The target was a DUF1508 domain-containing protein from Pseudomonadota, possibly a single domain of it: MTAVTYPCYWQYKDAQGQWRWTYYASNGRAISVASESYINRADCTRSIEIMQASQWSPVFFDSKAA

The starting binder was an antibody Fv: VH: EVQLVQSGAEVKKPGASVKVSCKASGYSFLTPEMHWVRQAPGQGLEWIGYIDTVLGTTTYARKFQGRVTMTADTSTSTVYMELSSLRSEDTAVYYCARFSHPYGLAFDYWGQGTLVTVSS VL: DVQVTQSPSSLSASVGDRVTITCRSSQSILDGDGVNSLSWYLHKPGKAPQLLIYEASNRASGVPDRFSGSGSGTDFTLTISSLQPEDFATYYCQQFFRGTSTFGQGTKVEIK

Modelled complex:
Amino acid sequence: MTAVTYPCYWQYKDAQGQWRWTYYASNGRAISVASESYINRADCTRSIEIMQASQWSPVFFDSKAA
Amino acid sequence: EVQLVQSGAEVKKPGASVKVSCKASGYSFLTPEMHWVRQAPGQGLEWIGYIDTVLGTTTYARKFQGRVTMTADTSTSTVYMELSSLRSEDTAVYYCARFSHPYGLAFDYWGQGTLVTVSS
Amino acid sequence: DVQVTQSPSSLSASVGDRVTITCRSSQSILDGDGVNSLSWYLHKPGKAPQLLIYEASNRASGVPDRFSGSGSGTDFTLTISSLQPEDFATYYCQQFFRGTSTFGQGTKVEIK
Repeated sequence: MTAVTYPCYWQYKDAQGQWRWTYYASNGRAISVASESYINRADCTRSIEIMQASQWSPVFFDSKAA
Repeated sequence: EVQLVQSGAEVKKPGASVKVSCKASGYSFLTPEMHWVRQAPGQGLEWIGYIDTVLGTTTYARKFQGRVTMTADTSTSTVYMELSSLRSEDTAVYYCARFSHPYGLAFDYWGQGTLVTVSS
Repeated sequence: DVQVTQSPSSLSASVGDRVTITCRSSQSILDGDGVNSLSWYLHKPGKAPQLLIYEASNRASGVPDRFSGSGSGTDFTLTISSLQPEDFATYYCQQFFRGTSTFGQGTKVEIK
């Protein structure tokens, strides 16, 4: 078995043969996934790279009056 | 540790439907596909299909197309398989099963099984 | 659709014997990344199947090294090098290819 440490992204092929990823937090729970599947592994890898670069992306929320 | 806990045994008449649940708990390197496999008495294992809870898609074996529906309730981590127009040959133990990451497309985790009996 | 056929359907063996079970698919299941999604399971009555081999040749965690898998494309083999008392069971191969799966019909390994 491959030695894997949390937290991590895990890249894999799904049952249809397309690439995806799952992000596992430090407690081993899956907390984020690719929103789509990718025919090419490279595109899946690029989507991981985007997430890895997102540390300081702003967070917006609905500002609805109650 | 991952557990897949299925609903209890069912007795049904021909022509009825059955809905079996499978609740996941614990955490591991799992994919979002939940598969269903059955075994009739004296028979081998038979793959039914799966639901992909991220893409919201289903894929069914040709034999079950039109009679099976799989759904998910992500708020309770539960997947359902409904088989309609039951016949006596649908009597079987039904398992939910999942892949885990280092093993690829191989069922590492299985539910305890649900016996569905179809009799007149 | 890809079908897989196991041989033999059953066999009788003694503890210590070498056992070989074959699985043949109706078409190649080697994917574009060089992977054969062919797995082997051990199944005993009243229990869920147990994964033994994944991707044709890799042992799952905790599986004894007397179990080995080989093959590619259409012809696959499970070998038990020295049969133990707990190995009397039914064995299934299973393929996954392009979104669908099938199991072999099973091989029952019985005590001689």

Binder positions carry the prefix H: or L: for the heavy or light chain and are numbered sequentially along each chain; target residues have no prefix. All structures and binding outcomes were predictions, unsupported by any experimental measurement of affinity.

The site included strands bearing the aromatic W10, Y12 and Y24 and the charged K13, D14 and R20. Loops contributed M1 and V4 at the N terminus, A15 and Q16, and several residues between R29 and S37. Each design was made from and compared with the parent sequence, the best found up to that point, and its mutations were kept only if it became the new parent.

## Design 1

The mutations were L to D at position H:30, G to D at L:32 and F to V at L:96. In CDR-H1, H:L30 had made a backbone hydrogen bond to Y24; L:G32 had no stable contact, and L:F96 lay against A15.

The modelled interaction got stronger, and this design became the parent sequence. H:D30 rested against Y24, hydrogen-bonded to it and made a backbone bond to T22. L:D32 grazed K13, L:V96 still met A15, and H:F29 left V4, Y6 and W10. The polar contacts of H:D30 may have helped, but no mutation was isolated.

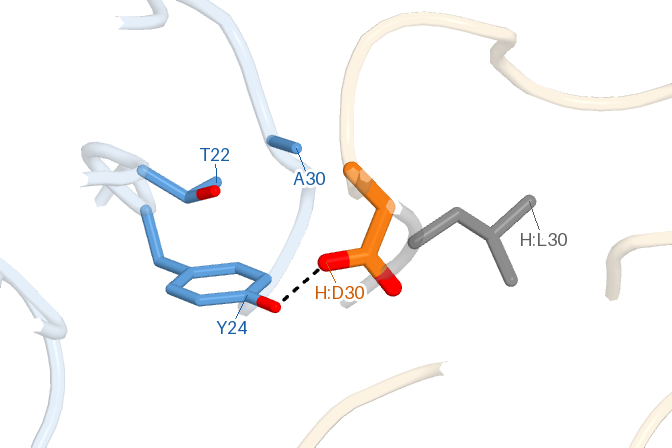
L to D at position H:30 near T22, Y24 and A30, with the old binder overlaid on the new pose (old side chain gray, new orange, target blue). Here and below, any dashes link polar atoms that lie close in one sampled model; the text counts only contacts that most of the models share.

## Design 2

This design combined F to G at position H:29, V to I at H:54, R to F at L:98 and G to S at L:99. H:F29 and L:R98 had made only marginal contacts, H:V54 met S35, and L:G99 shared a backbone hydrogen bond with A15.

It was predicted to bind far more weakly, and no reliable pose emerged. A side chain at L:99 might have disturbed the close approach to A15, although the other mutations could have contributed.

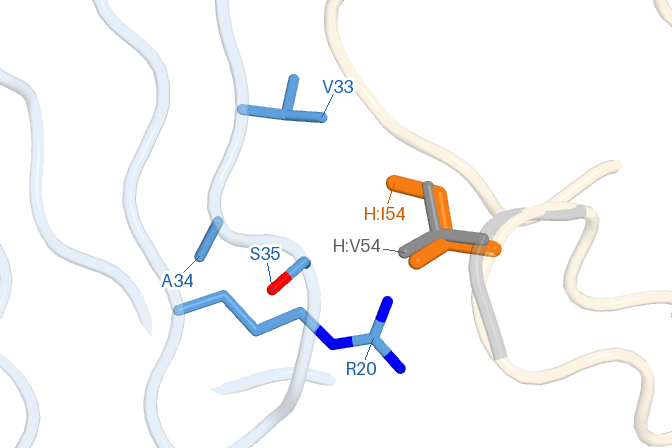
V to I at position H:54, with R20, V33, A34 and S35.

## Design 3

The single mutation was V to Y at position L:96, where the CDR-L3 valine had rested against A15. It was predicted to impair binding. Tyrosine still met A15, but H:F99 shifted from Y12 to A15, suggesting that the larger side chain rearranged its neighbours unfavorably.

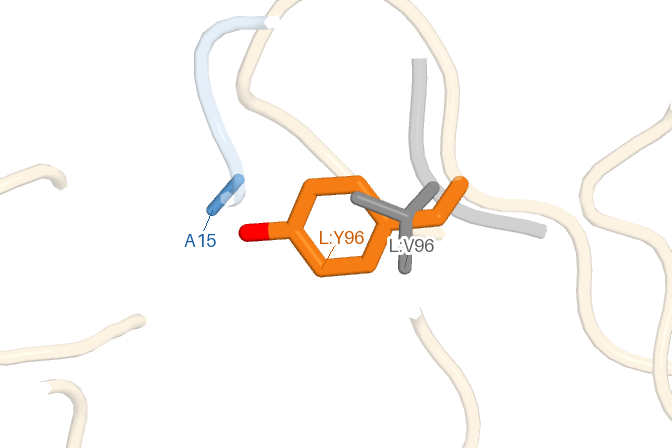
V to Y at position L:96, beside A15.

## Design 4

In CDR-H2, L to K at position H:55 replaced a leucine lying against R20 and E36. Predicted binding was about the same. Lysine kept the R20 contact and hydrogen-bonded to S37, a gain perhaps offset by placing its positive charge near the arginine.

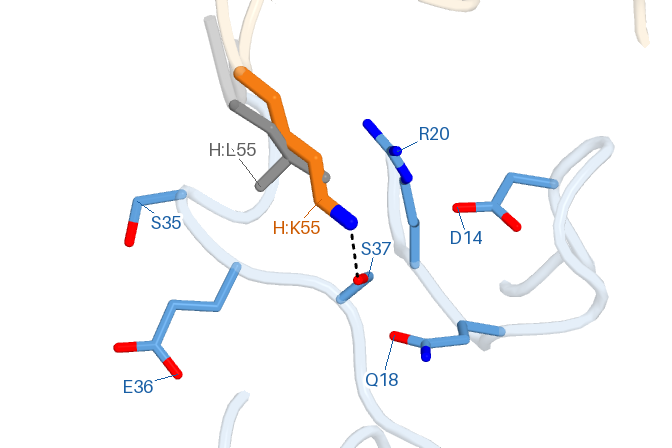
L to K at position H:55, with D14, R20, E36 and S37.

## Design 5

The mutation H to G at position H:101 removed a CDR-H3 ring that had touched W10, Y12 and Y24. The modelled interaction held steady. Glycine only skimmed W10, while H:S28 gained a backbone bond to Y24 and H:F29 reached V4 and Y6. This CDR-H1 rearrangement may have compensated, although H:D30 lost its bond to T22.

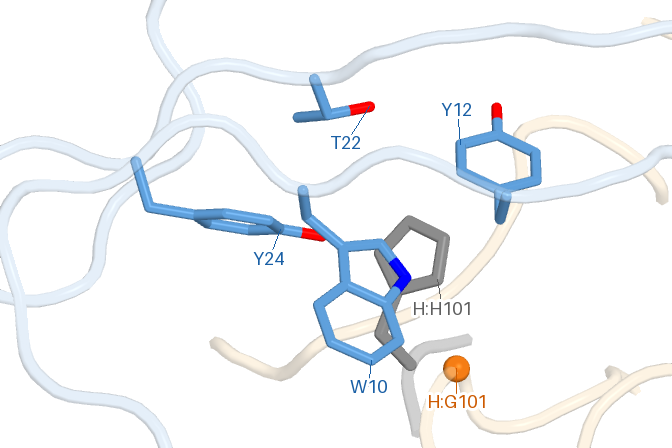
H to G at position H:101, with W10, Y12, T22 and Y24.

## Design 6

Here F to G at position H:29 accompanied M to A at H:34 and F to Y at L:97. H:F29 had brushed T22, A30 and V33, L:F97 had grazed A15, and H:M34 had no lasting contact.

Predicted affinity hardly moved. Glycine stayed loosely near A30 and V33, and neither of the other new residues engaged the target, so the original side chains probably contributed little.

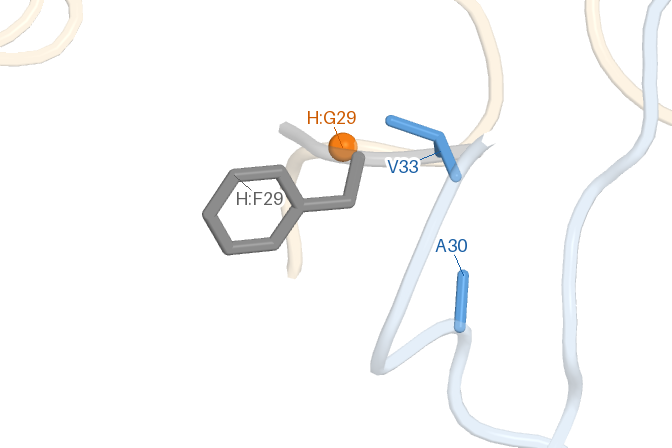
F to G at position H:29, near A30 and V33.

## Design 7

The mutation F to Y at position L:97 was next made alone, at a ring only just in reach of A15. It left predicted binding essentially unchanged. Tyrosine made the same faint contact, and its hydroxyl apparently found no partner on the target.

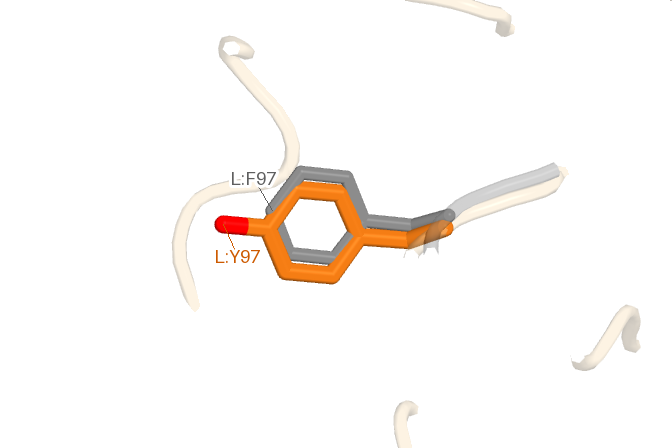
F to Y at position L:97, with no target residue close enough to draw.

## Design 8

The mutations were F to G at position H:29, D to E at H:30 and R to G at L:98. H:D30 had bonded to T22 and Y24, whereas H:F29 only skimmed T22, A30 and V33, and L:R98 grazed A15 and Q16.

The design was predicted to bind about as tightly as its parent. H:G29 and H:E30 both made backbone hydrogen bonds to Y24, and L:G98 remained peripheral. The CDR-H1 main chain may have made up for the lost aspartate contacts.

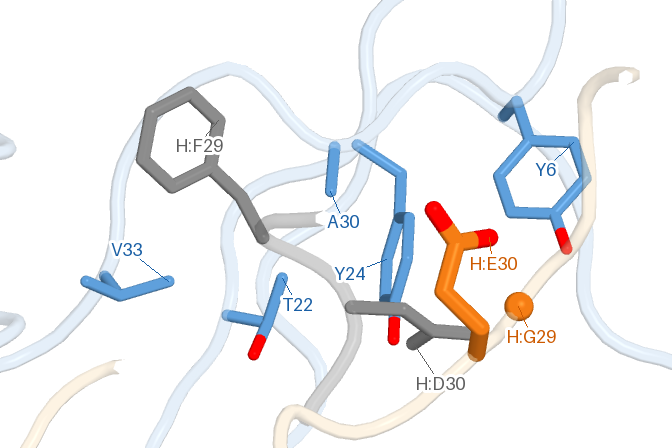
D to E at position H:30 and F to G at H:29, with Y6, T22 and Y24.

## Design 9

In CDR-H3, P to F at position H:102 replaced a proline that had scarcely reached M1. The design was predicted to bind more tightly and became the parent sequence.

Phenylalanine settled against M1, V4, W10 and Y24. Around it, H:H101 gained a backbone hydrogen bond to W10, H:Y103 met M1, and L:Y54 bonded to the M1 backbone, although H:T31 and H:F99 left Y12. The large ring probably covered a hydrophobic patch that proline could not fill, and removing proline may also have freed the backbone to approach W10.

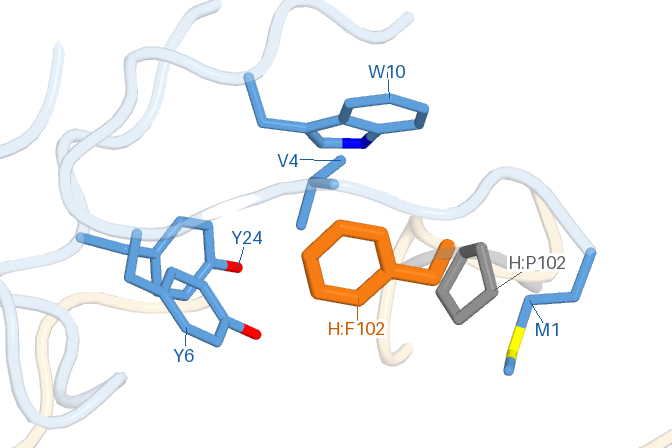
P to F at position H:102, with M1, V4, Y6, W10 and Y24.

## Design 10

The mutation G to L at position L:99 altered the CDR-L3 residue whose backbone bonded to that of A15. The modelled interaction got much weaker, and the binder could not be placed with confidence. Glycine probably allowed a close approach or a backbone conformation that leucine did not, which would also fit the serine in design 2.

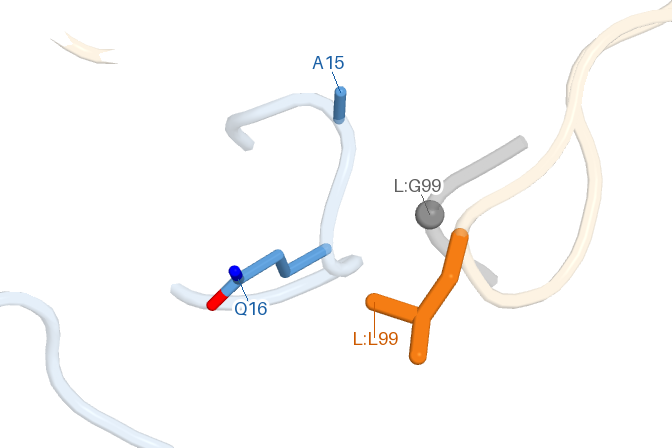
G to L at position L:99, beside A15 and Q16.

## Design 11

This design joined D to I at position H:30, L to K at H:55, H to G at H:101 and F to D at H:102. H:D30 had touched Y24, H:L55 met R20 and E36, H:H101 engaged W10 and Y12, and H:F102 covered the hydrophobic patch.

Together they were predicted to impair binding. H:D102 touched M1 and bonded to T2 but abandoned V4, W10 and Y24. H:I30 and H:G101 made only slight contacts, while H:K55 bonded to S37. Uncovering the patch was a plausible cause, though not an isolated one.

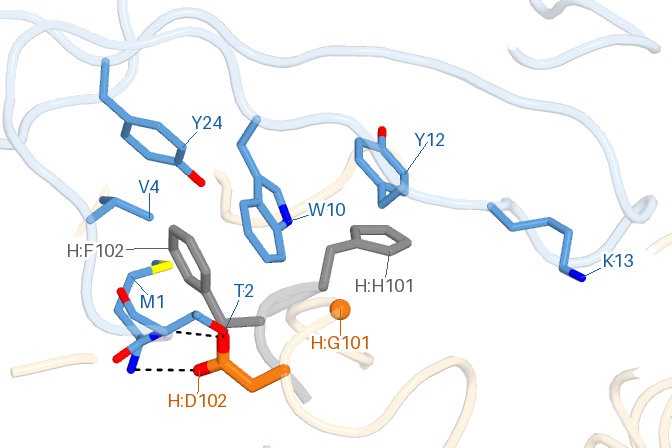
F to D at position H:102 and H to G at H:101, with M1, T2, W10 and Y24.

## Design 12

The mutation F to Y at position H:29 added a hydroxyl to a ring lying loosely by T22, A30 and V33. No appreciable change in binding was predicted. Tyrosine merely brushed A30 and V33, consistent with a tolerant position at the edge of the interface.

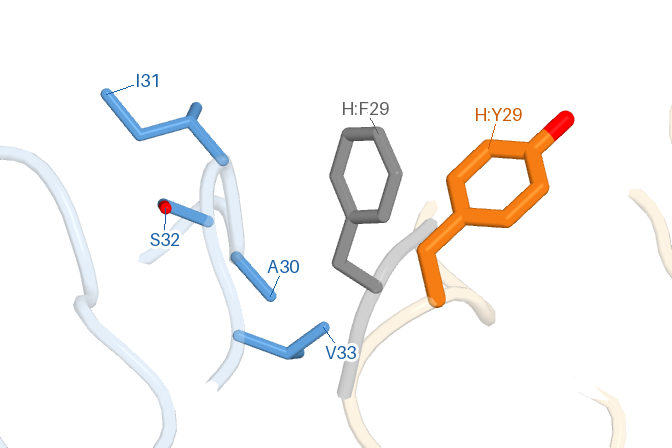
F to Y at position H:29, with A30, I31, S32 and V33.

## Design 13

The mutation H to G at position H:101 was repeated, now beside H:F102, where histidine touched Y12 and made a backbone bond to W10. This time the design was predicted to bind more weakly. Glycine kept only a faint contact with W10, and H:D30 left Y24. The contrast with design 5 suggested that the cost lay partly in the W10 bond, which the earlier parent lacked.

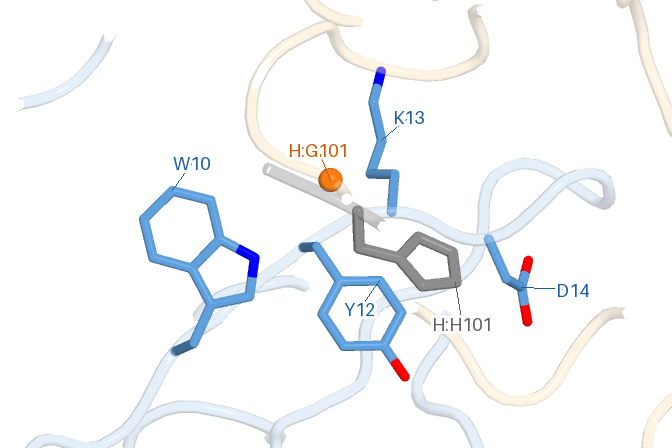
H to G at position H:101, with W10, Y12, K13 and D14.

## Design 14

The mutations were Y to F at position H:27, P to W at H:32, F to V at H:102 and Y to W at L:54. H:Y27 had grazed R29 and A30, and H:P32 had grazed Y12 and R20. H:F102 covered the hydrophobic patch, and the framework residue L:Y54 bonded to M1.

The modelled interaction got weaker. H:F27 met G28 and R29, and H:W32 met A30 and V33, but H:V102 reached only M1, L:W54 lost contact, and the W10 backbone bond disappeared. These losses probably outweighed the new CDR-H1 packing.

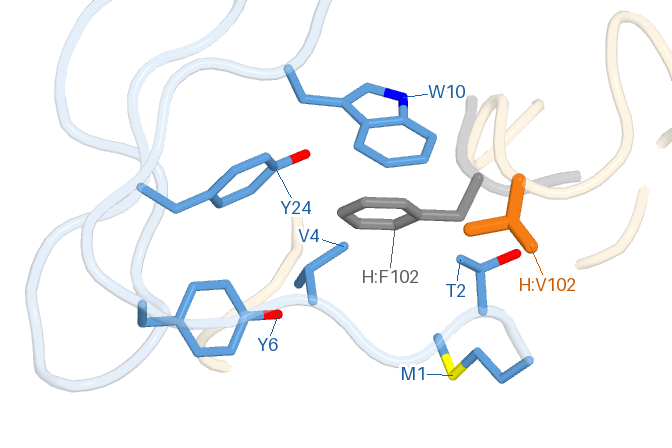
F to V at position H:102, with M1, V4, W10 and Y24.

## Design 15

On its own, F to G at position H:102 removed the ring lying against M1, V4, W10 and Y24. Weaker binding was predicted. Glycine only skimmed M1 and W10, and H:H101 lost its backbone bond. This suggested that the gain in design 9 depended on the phenylalanine side chain, beyond the mere removal of proline.

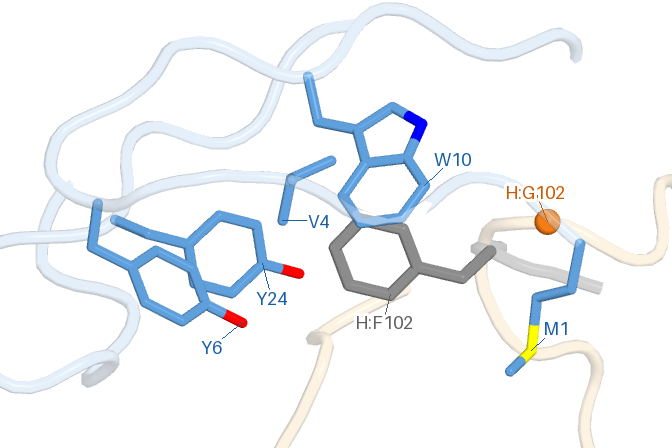
F to G at position H:102, with M1, V4, W10 and Y24.

## Design 16

This design combined F to T at position H:29, Y to N at H:50 and H to F at H:101. H:F29 had been peripheral, H:Y50 lay against A15 and bonded to Q16, and H:H101 engaged W10 and Y12.

The combination was predicted to impair binding severely. H:T29 grazed Y6 and Y24, and the shorter H:N50 lost the target. H:F101 touched W10, Y12 and Y24 but lacked the backbone bond. Losing anchors at both Q16 and W10 may have been responsible, but their effects could not be separated.

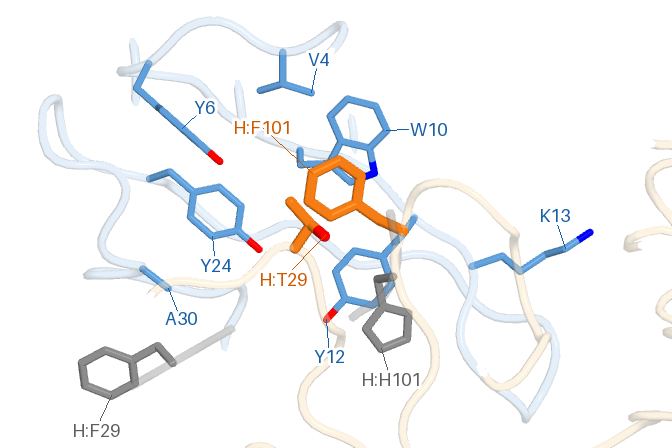
H to F at position H:101 and F to T at H:29, with Y6, W10, Y12 and Y24.

## Design 17

Here L to K at position H:55 came with S to H at L:37 and R to G at L:98. H:L55 had met R20 and E36, L:S37 had no stable contact, and L:R98 brushed A15 and Q16.

The modelled interaction was about as strong as before. H:K55 bonded to S37 and formed a salt bridge with D14, as L:D32 did with K13, while both mutated light-chain positions stayed peripheral. Repulsion from R20 or the cost of desolvating charges may have cancelled the gains.

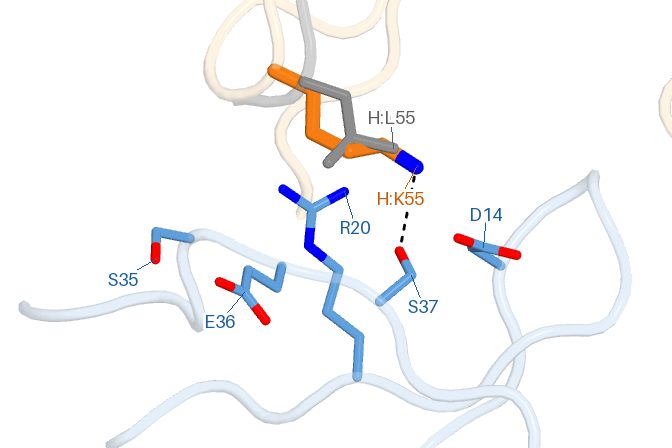
L to K at position H:55, with D14, R20, E36 and S37.

## Design 18

The mutations were Y to Q at position H:27, L to K at H:55, F to Y at H:99 and H to G at H:101. H:Y27 had grazed R29 and A30, H:L55 met R20 and E36, H:F99 brushed A15, and H:H101 engaged W10 and Y12.

The design was predicted to bind more tightly and became the parent sequence. H:Q27 lay against R29, H:K55 added its S37 bond, and H:Y99 and H:T31 met Y12. H:S28 bonded to the A30 backbone and H:D30 to Y24. Unlike in design 13, H:G101 kept the W10 backbone bond. New packing on Y12 may have replaced that of histidine, but no single mutation could be credited.

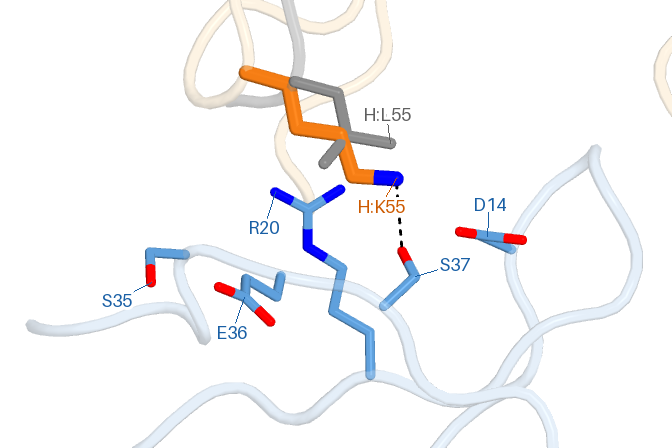
L to K at position H:55, with R20, S35, E36 and S37.

## The resulting interface

Design 18 was the best overall, carried the mutations of designs 1, 9 and 18, and was predicted to bind far more tightly than the starting Fv, in a confidently modelled pose.

Its sequence was: VH: EVQLVQSGAEVKKPGASVKVSCKASGQSFDTPEMHWVRQAPGQGLEWIGYIDTVKGTTTYARKFQGRVTMTADTSTSTVYMELSSLRSEDTAVYYCARYSGFYGLAFDYWGQGTLVTVSS VL: DVQVTQSPSSLSASVGDRVTITCRSSQSILDDDGVNSLSWYLHKPGKAPQLLIYEASNRASGVPDRFSGSGSGTDFTLTISSLQPEDFATYYCQQVFRGTSTFGQGTKVEIK

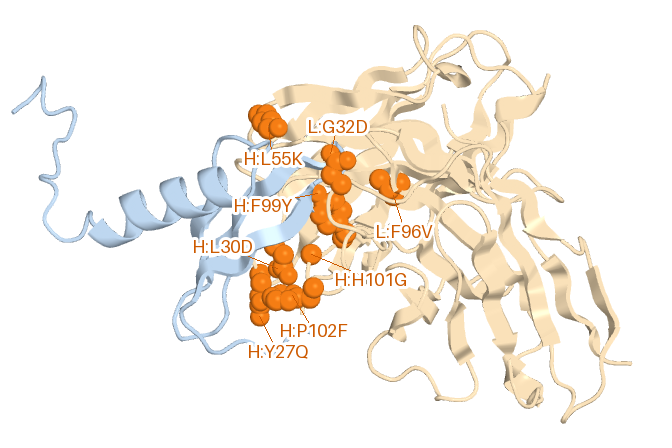
The final complex, with the target pale blue, the binder pale orange and side chains differing from the start as orange spheres.

The predictions most clearly favored a large hydrophobic ring at H:102, covering M1, V4, W10 and Y24, and glycine at L:99, whose backbone met A15. Nearby, they preferred compact valine to tyrosine at L:96. At H:101, keeping the backbone bond to W10 appeared to matter more than the side chain once H:F102 was present.

Evidence from combined mutations was less direct, but supported tyrosine at H:50 for A15 and Q16, an acidic residue at H:30 near Y24, and tyrosine at H:99 against Y12. Salt bridges from H:D52 to R20 and from L:D31 and L:D33 to K13 were present at both start and finish, though never tested by mutation.

Substitutions at H:29, L:97 and L:98 showed no benefit, nor did lysine at H:55 alone. Above all, the predictions favored avoiding small or charged residues at H:102, any side chain at L:99, and combinations that gave up the hydrogen bonds to W10 and Q16.